Student: The target is 2-amino-4-hydroxy-6-hydroxymethyldihydropteridine diphosphokinase from Bacillales.

Target sequence: MVQAYLGLGSNIGNRYKQLMQAIDILDHFDGIKVTQVSPIYETAPVGYTEQPQFLNLCVEINTQLTPRELLNCCLETEKQLHRVREVRWGPRTLDVDILLYGDDIIELDQLTIPHPRMTERAFVLIPLNDIASTKIEPHSKQTIGNLVKADDSVKKYKQ

Starting nanobody: QWQLVESGGGLVQAGGSLRLSCTASGFRVKNENMGWYRQTAGNEREWVAFIRYYGGTYYADSVEGRFTISRDNAKNTVYLQMNSLKPEDTAVYYCAAADRGFGGPYDPKYWGQGTPVTVSS

Structure prediction before any mutation:
């Protein structure tokens, strides 16, 4: 049984509903139990300006799955929600990323854990800090609470 | 100082093939979500293909089954293999990198200069 953290994001369609459906799909896989869900945050896109604002959250899970098996569940969750909604013009309606898998450092061509960009992104660290402030990030050896910085562009989303 | 340089564009007959390359500097392509976009004169850029950092690939409906995005992490390069080309594939093709893990390729911040592709009938 390993404690892991996932980052979820959505910027097209009914973003809130897609996040909630993704959490439900994840919790129903054999070998995954969702144990905490962070608040939802909203941020502006930083690149391609014609996209809607993003909603992001983090979840804590307990899992018996290997990192590759967990990745397959994340991919399946994305595919299930894409197949329910037509996305012809580009951006996916939902991303599910693995942020942390226990204390492991995994660097393979098709799987990098910790997530390679998580410590650089307020829209990751802020929701992650809500549920995992004392978790140690394996590369830096710092807690999430020590890594997180205030960022006015990352605002709590009111449902 | 993330930079992306496209190459491999050119003139090709309908039904032909081209392979575009996008070489990155300042970051590792294996750690980023990468995409290809294209633009015709007078229109906005449109998404073509996307590869997530863990290797999952996605395609626009207009190119699915004909185009393949891939990468060579040792060369720090992303490719777009374009097969069964049609005149409507004529465009300037841009490589892009997203500065946002959860945003995927649909929030690209960094762009190459583009490589033109012309498909003649």
């Amino acid at each position: 049984m390993v404690q892991a953290y996932l980052g979820l994001g959505s910027n097209i369609g009914n973003r809130y509903k897609q996040l909630m459906q993704a959490i439900d799909i994840l919790d129903h896989f054999d070998g995954i139990k969702v144990t905490q869900v962070s608040p939802i945050y909203e941020t502006a896109p930083v690149g391609y300006t014609e996209q809607p604002q993003f909603l992001n959250l983090c979840v804590e899970i307990n899992t018996q799955l290997t990192p590759r098996e967990l990745l397959n569940c994340c991919l399946e969750t994305e595919k299930q929600l894409h197949r329910v909604r037509e996305v012809r013009w580009g951006p996916r309606t939902l991303d599910v990323d693995i942020l942390l898998y226990g204390d492991d450092i995994i660097e393979l061509d098709q799987l990098t854990i910790p997530h390679p960009r998580m410590t650089e992104r307020a829209f990751v660290l802020i929701p992650l800090n809500d549920i995992a402030s004392t978790k140690i990030e394996p590369h830096s050896k710092q807690t999430i609470g020590n890594l997180v910085k205030a960022d006015d562009s990352v605002k709590k989303y009111k449902q | 100082q993330w930079q992306l340089v496209e190459s491999g564009g050119g003139l090709v007959q309908a039904g032909g093939s081209l392979r575009l390359s996008c070489t990155a500097s300042g970051f590792r392509v294996k750690n980023e979500n990468m995409g290809w976009y294209r633009q015709t004169a007078g229109n906005e850029r449109e998404w073509v293909a996307f590869i997530r950092y863990y290797g999952g690939t996605y395609y626009a409906d207009s190119v699915e089954g004909r185009f393949t995005i891939s990468r060579d992490n040792a060369k720090n390069t992303v490719y777009l293999q374009m097969n069964s080309l049609k005149p409507e594939d004529t465009a300037v093709y841009y490589c892009a990198a997203a500065d946002r893990g959860f945003g995927g390729p649909y929030d690209p911040k960094y762009w190459g200069q583009g490589t033109p592709v012309t498909v003649s009938s």

All structures and binding effects discussed here are computed, not measured.

What does Y58H do to the binder?

Tutor: Computed binding stays about level, so the starting design remains our reference. Binder Y58 hydrogen-bonds to target E78 and rests against R92. Histidine instead hydrogen-bonds to target R92 and touches P91 as well, which may be an even trade.

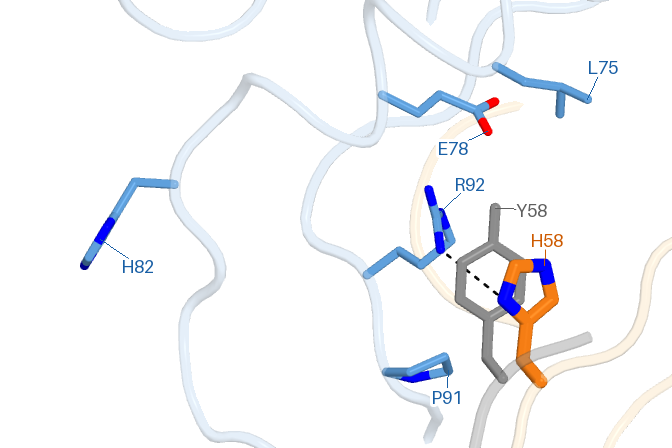
Y58H is shown near target E78, P91 and R92, with the old side chain gray, the new one orange and target residues blue. Each close-up shows one of several predicted models, with close polar atoms joined by dashes; the text counts only contacts that most of the models share.

Student: What about N31Y with F102D?

Tutor: That design ranks higher and becomes the reference. Binder N31 touches only target P116, while the longer tyrosine also reaches T112 and hydrogen-bonds to E107. Binder F102 sits in a largely hydrophobic site that includes target L8, L99, F123 and V124, whereas aspartate just grazes V46. The pair gains despite that lost packing, but neither change can take sole credit.

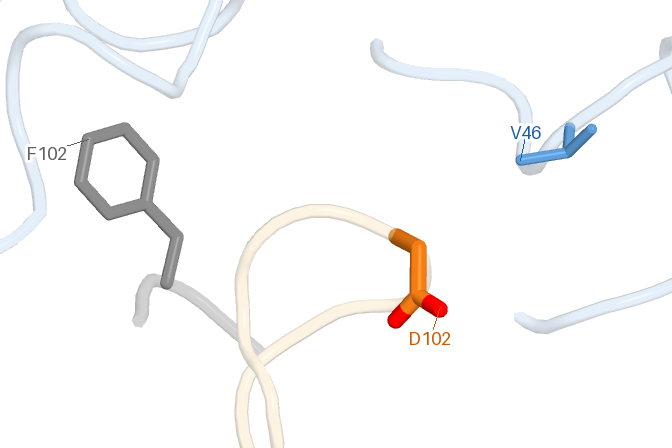
F102D is shown near target V46, with the old binder overlaid on the new pose.

Student: And Y31N with D107N?

Tutor: Computed binding goes down. Back as asparagine, binder residue 31 loses target E107 and T112, keeping P116. Binder residue 107 makes fuller contact with target Q51. Losing the tyrosine's reach is a plausible cause, though it is not isolated.

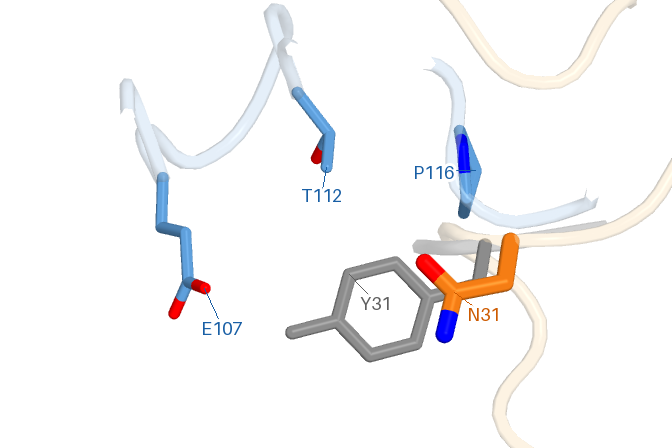
Y31N is shown beside target E107, T112 and P116.

Student: How does Y31L with Y53S fare?

Tutor: It ranks far lower. In the reference, binder Y31 lies against target E107, T112 and P116, and binder Y53 against H115 and P116. The variant cannot be placed reliably, so there are no new contacts to interpret.

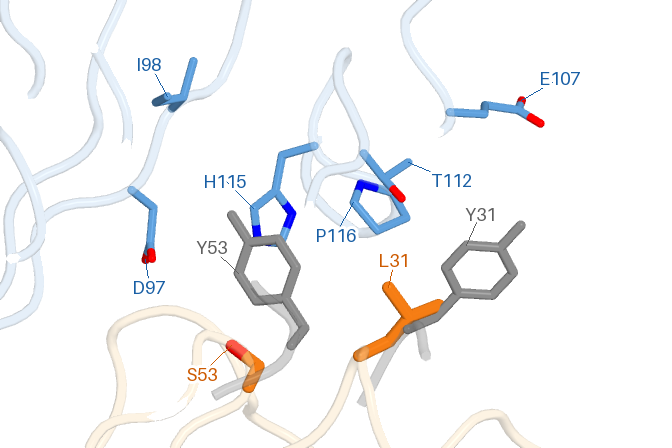
Y31L and Y53S are shown with target E107, T112, H115 and P116.

Student: What happens with Y54N?

Tutor: It is predicted to boost binding and is carried forward. Binder Y54 contacts target L71 and L75 and hydrogen-bonds to E78, while asparagine keeps only L71. However, binder Y53 gains a hydrogen bond to target D97, and binder D99 a salt bridge to target R117. The smaller residue may let its loop settle more favorably.

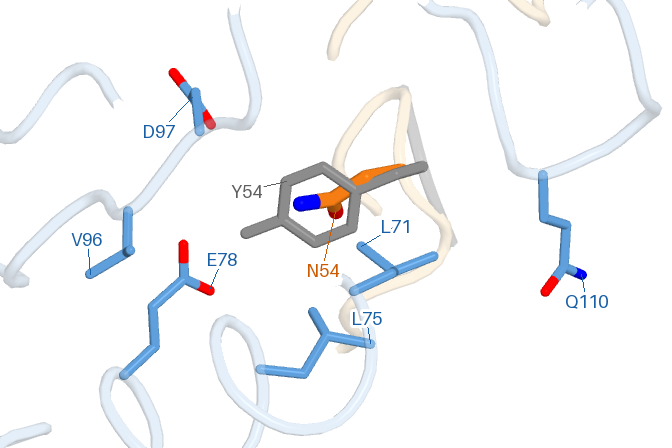
Y54N is shown among target L71, L75, E78 and D97.

Student: And G56S?

Tutor: The design ranks lower. Binder G56 brushes target L75, and serine adds only a faint contact with E78. Meanwhile binder N54 loses target L71, and binder D99 its salt bridge to R117. Adding a side chain may shift the loop in this setting.

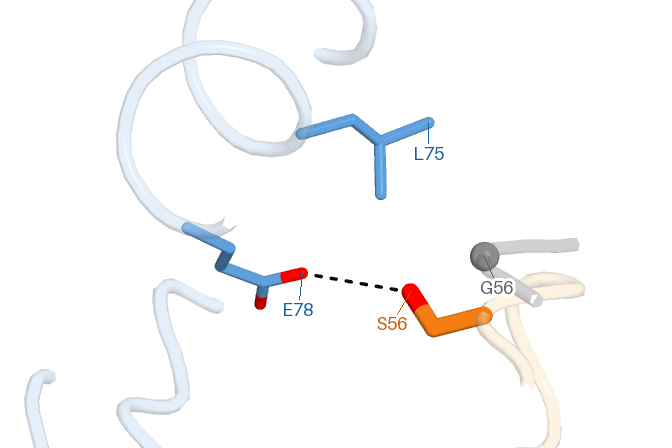
G56S is shown next to target L75 and E78.

Student: What comes of N54Y with P105F?

Tutor: Computed binding goes down sharply. Either residue at binder position 54 touches target L71. Binder P105 skims target D95, whereas phenylalanine lies against target F54 and R92. These contacts don't explain the drop, although the design does undo the favorable Y54N.

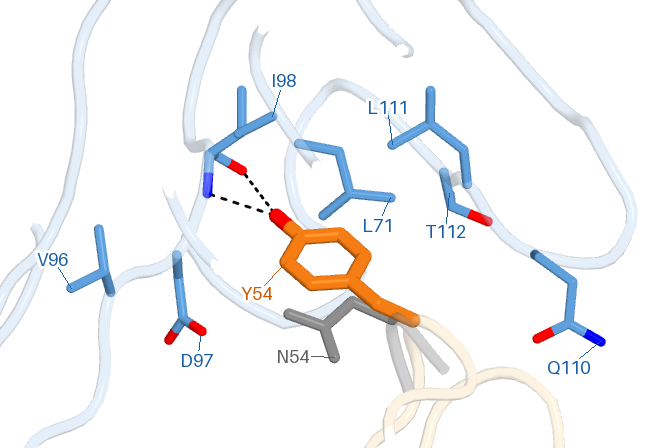
N54Y is shown near target L71, V96, D97 and Q110.

Student: Suppose Y31R, R52K, G101D and Y106F come together?

Tutor: They are predicted to diminish binding. Binder R31 keeps target P116 but loses E107. Binder K52 retains arginine's salt bridges to target E78, D95 and D97, yet sits near the similarly positive R92. Binder residue 101 trades a glancing contact with target F123 for one with E120, and binder F106 keeps target P91 while losing Q51, F54 and R92. Any of these could contribute.

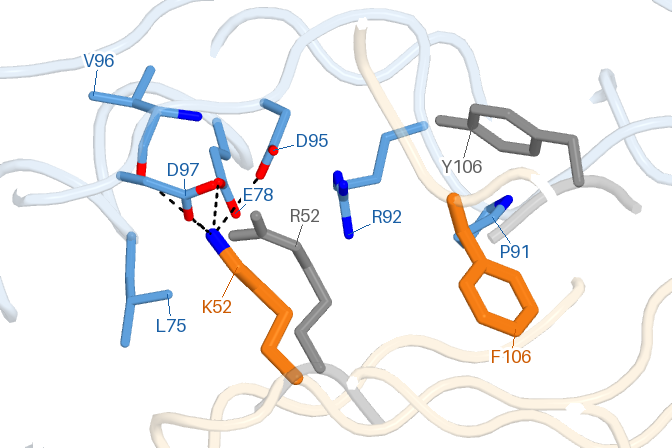
R52K and Y106F are shown with target E78, P91, R92, D95 and D97.

Student: What does A98M do?

Tutor: The ranking hardly moves, and the reference stays. Neither residue at binder position 98 holds a stable contact with the target. Binder D99 loses its salt bridge to target R117 at no evident cost.

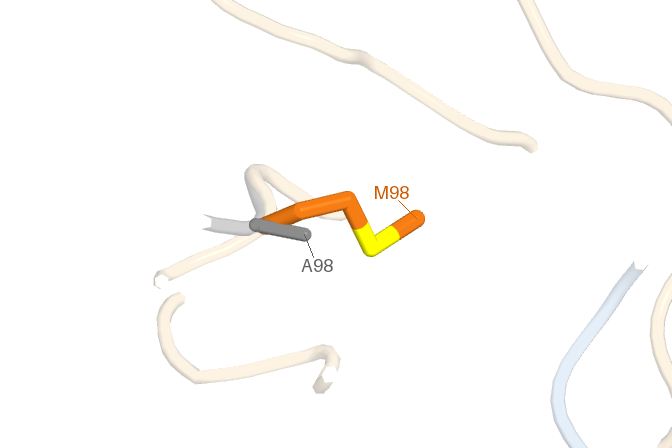
A98M is shown with no target residue close enough to draw.

Student: And G56L?

Tutor: It ranks far lower. Leucine presses against target L75, which glycine only brushes, but binder R52 loses its salt bridge to target D95, and binder N54 leaves L71. Bulk here may displace neighbors whose contacts matter more.

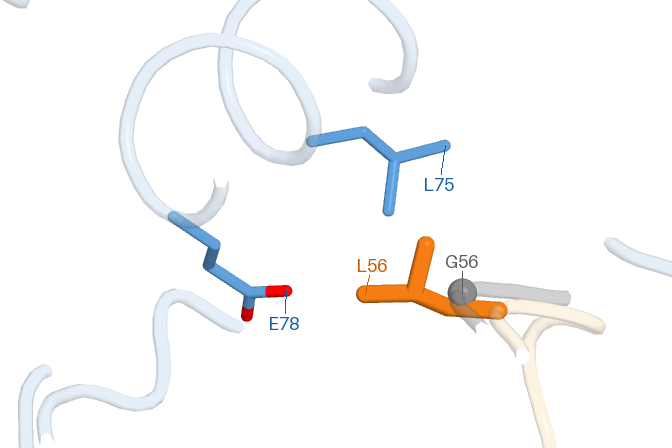
G56L is shown beside target L75 and E78.

Student: How about R52S, N54W, G101F and D107L?

Tutor: Computed binding goes down a long way. The hydrophobic replacements all add contacts: binder W54 extends beyond target L71 to C74 and I98, F101 beyond target F123 to M118 and V124, and L107 beyond target Q51 to Y48 and W89. But binder S52 gives up the salt bridges to target E78, D95 and D97. The extra packing probably cannot compensate for that acidic cluster losing its positive partner, though the changes aren't separated.

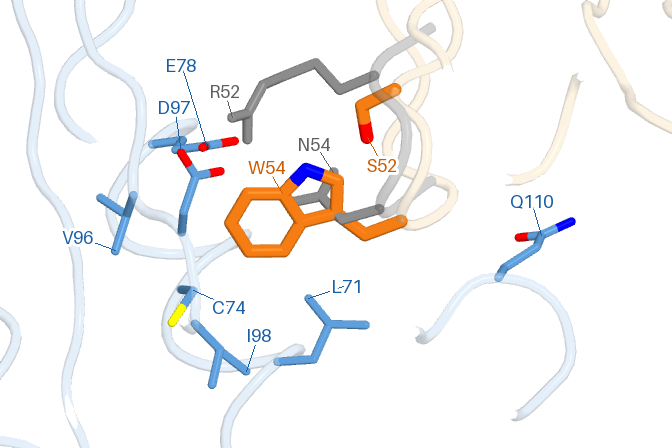
N54W and R52S are shown among target L71, C74, E78, D97 and I98.

Student: What about V29I, K30R, N33S and A98M?

Tutor: This design ranks higher and is the new reference. Binder residue 30 exchanges a salt bridge with target E107 for a hydrogen bond to the L108 backbone. Binder M98 now meets target P91, while binder positions 29 and 33 still make no lasting contact. Elsewhere, binder W47 and G55 gain hydrogen bonds to target R88 and Q110, respectively. Since A98M alone is neutral, the gain seems to need at least one of the other changes.

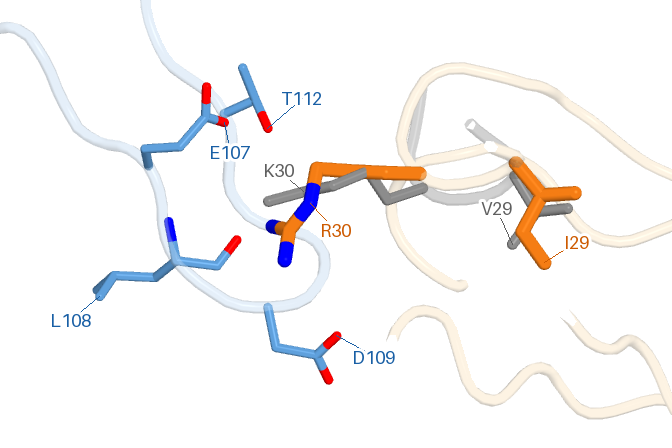
K30R and V29I are shown near target E107, L108, D109 and T112.

Student: What follows from N54M with Y106H?

Tutor: The pair is predicted to diminish binding greatly. Binder M54 keeps target L71 and adds D97. Binder Y106 hydrogen-bonds to target D95 and lies against F54, P91 and T93, all of which histidine leaves for I12 and W89. Binder Y31 also loses target E107 and T112, suggesting a wider disturbance.

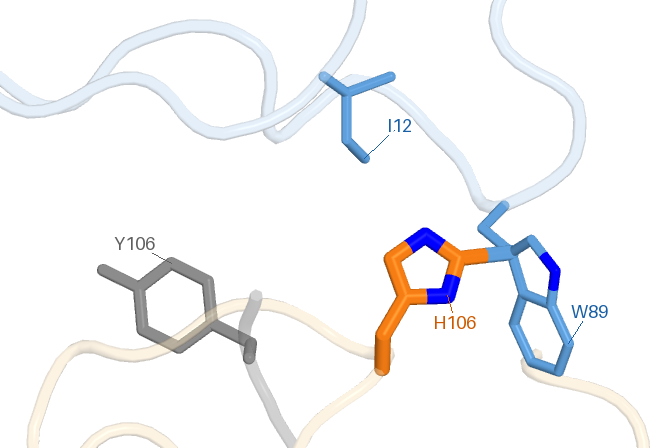
Y106H is shown near target I12 and W89, with the old binder overlaid on the new pose.

Student: And Y53S by itself?

Tutor: Computed binding is about unchanged, so the reference keeps its tyrosine. Binder Y53 hydrogen-bonds to target D97 and H115 and touches P116, while serine merely grazes Q110. The contacts don't explain why this costs so little. It hints that Y31L matters in the earlier pairing, although the surrounding sequence differs.

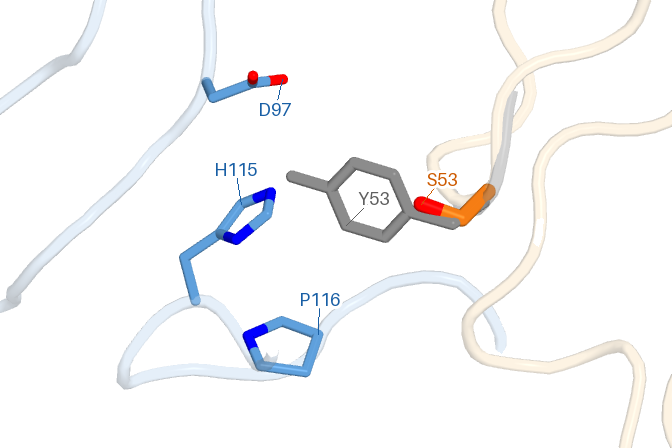
Y53S is shown with target D97, H115 and P116.

Student: How does N54D with R100Q do?

Tutor: It ranks far lower, and its modelled placement is too uncertain to read. In the reference, binder N54 touches target L71, while binder R100 forms a salt bridge with target D95, hydrogen-bonds to N56 and rests on F54 and F123. Both changes make the binder more negative near an acidic patch, a possible reason for the fall.

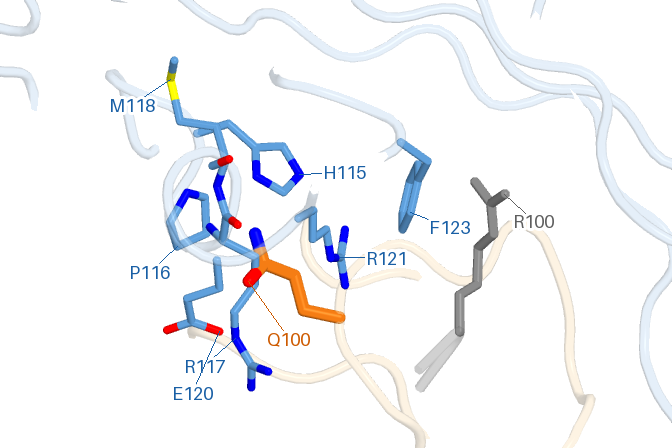
R100Q is shown near target R117, R121 and F123, with the variant overlaid on the earlier pose.

Student: What about G56S with D107E?

Tutor: Computed binding goes up, and both changes enter the reference. Unlike glycine, binder S56 hydrogen-bonds to target E78, while binder Y58 gives up its own bond there. Binder E107 lightly touches target T49, where aspartate has no regular partner, and binder G103 gains a backbone hydrogen bond with target F54. G56S alone ranks lower in the earlier setting, so the difference may lie in D107E or the changes adopted in between.

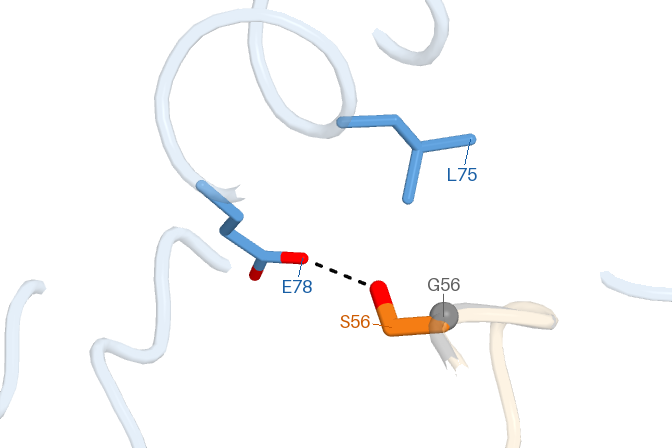
G56S is shown alongside target L75 and E78.

Student: And R52H, R100H, G103M and Y106S?

Tutor: That design ranks far lower, with no dependable bound arrangement. In the reference, binder R52, R100 and Y106 all engage target D95, and binder G103 pairs with the backbone of target F54. Histidine is shorter than arginine and mostly uncharged, serine lacks tyrosine's reach, and methionine restricts the backbone more than glycine. Each could play a part.

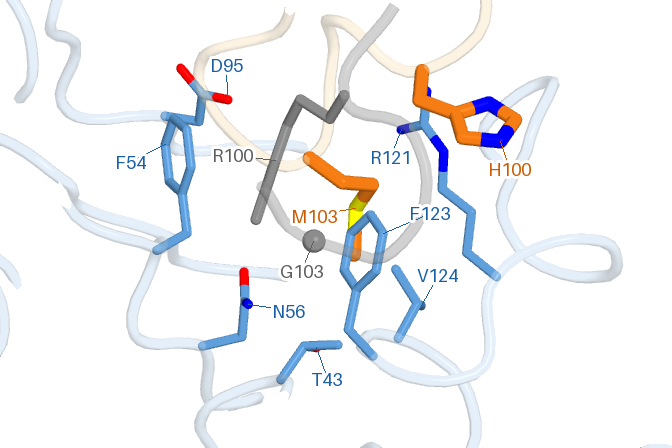
G103M and R100H are shown near target F54, N56, D95 and F123, with the variant overlaid on the earlier pose.

Student: Which design is best overall?

Tutor: The one carrying V29I, K30R, N31Y, N33S, Y54N, G56S, A98M, F102D and D107E. It ranks far higher than the start, and its interface is predicted with confidence.

Final sequence: QWQLVESGGGLVQAGGSLRLSCTASGFRIRYESMGWYRQTAGNEREWVAFIRYNGSTYYADSVEGRFTISRDNAKNTVYLQMNSLKPEDTAVYYCAAMDRGDGGPYEPKYWGQGTPVTVSS

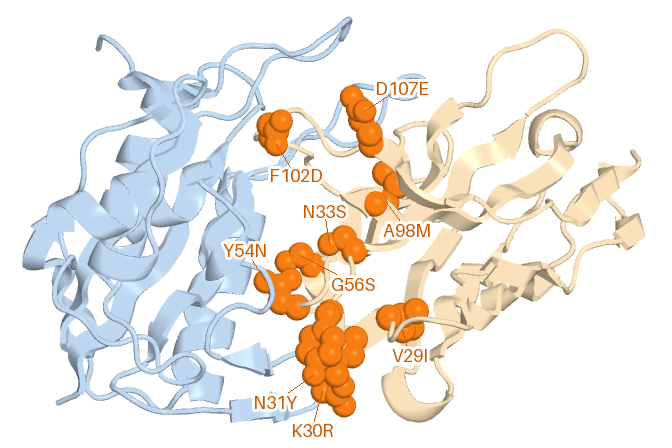
The final complex is shown with the target pale blue, the binder pale orange and side chains that differ from the start as orange spheres.

Student: So what does this target want from a binder?

Tutor: The predictions favor positive charge and hydrogen-bond donors facing its acidic cluster. Binder R52 bridges target E78, D95 and D97, binder R100 and Y106 engage both D95 and the ring of target F54, and binder S56 can bond to E78 in a suitable setting. They also favor tyrosine at binder position 31, spanning target E107, T112 and P116, and asparagine over tyrosine at position 54. Binder position 53 tolerates serine despite the lost contacts.

They argue against leucine's bulk at binder position 56, against removing the charge at 52 or 100, and against replacing the tyrosines at 31 or 106. Much of that evidence comes from combined changes, so individual roles remain inferences. In these designs, extra hydrophobic contact does not by itself boost predicted binding.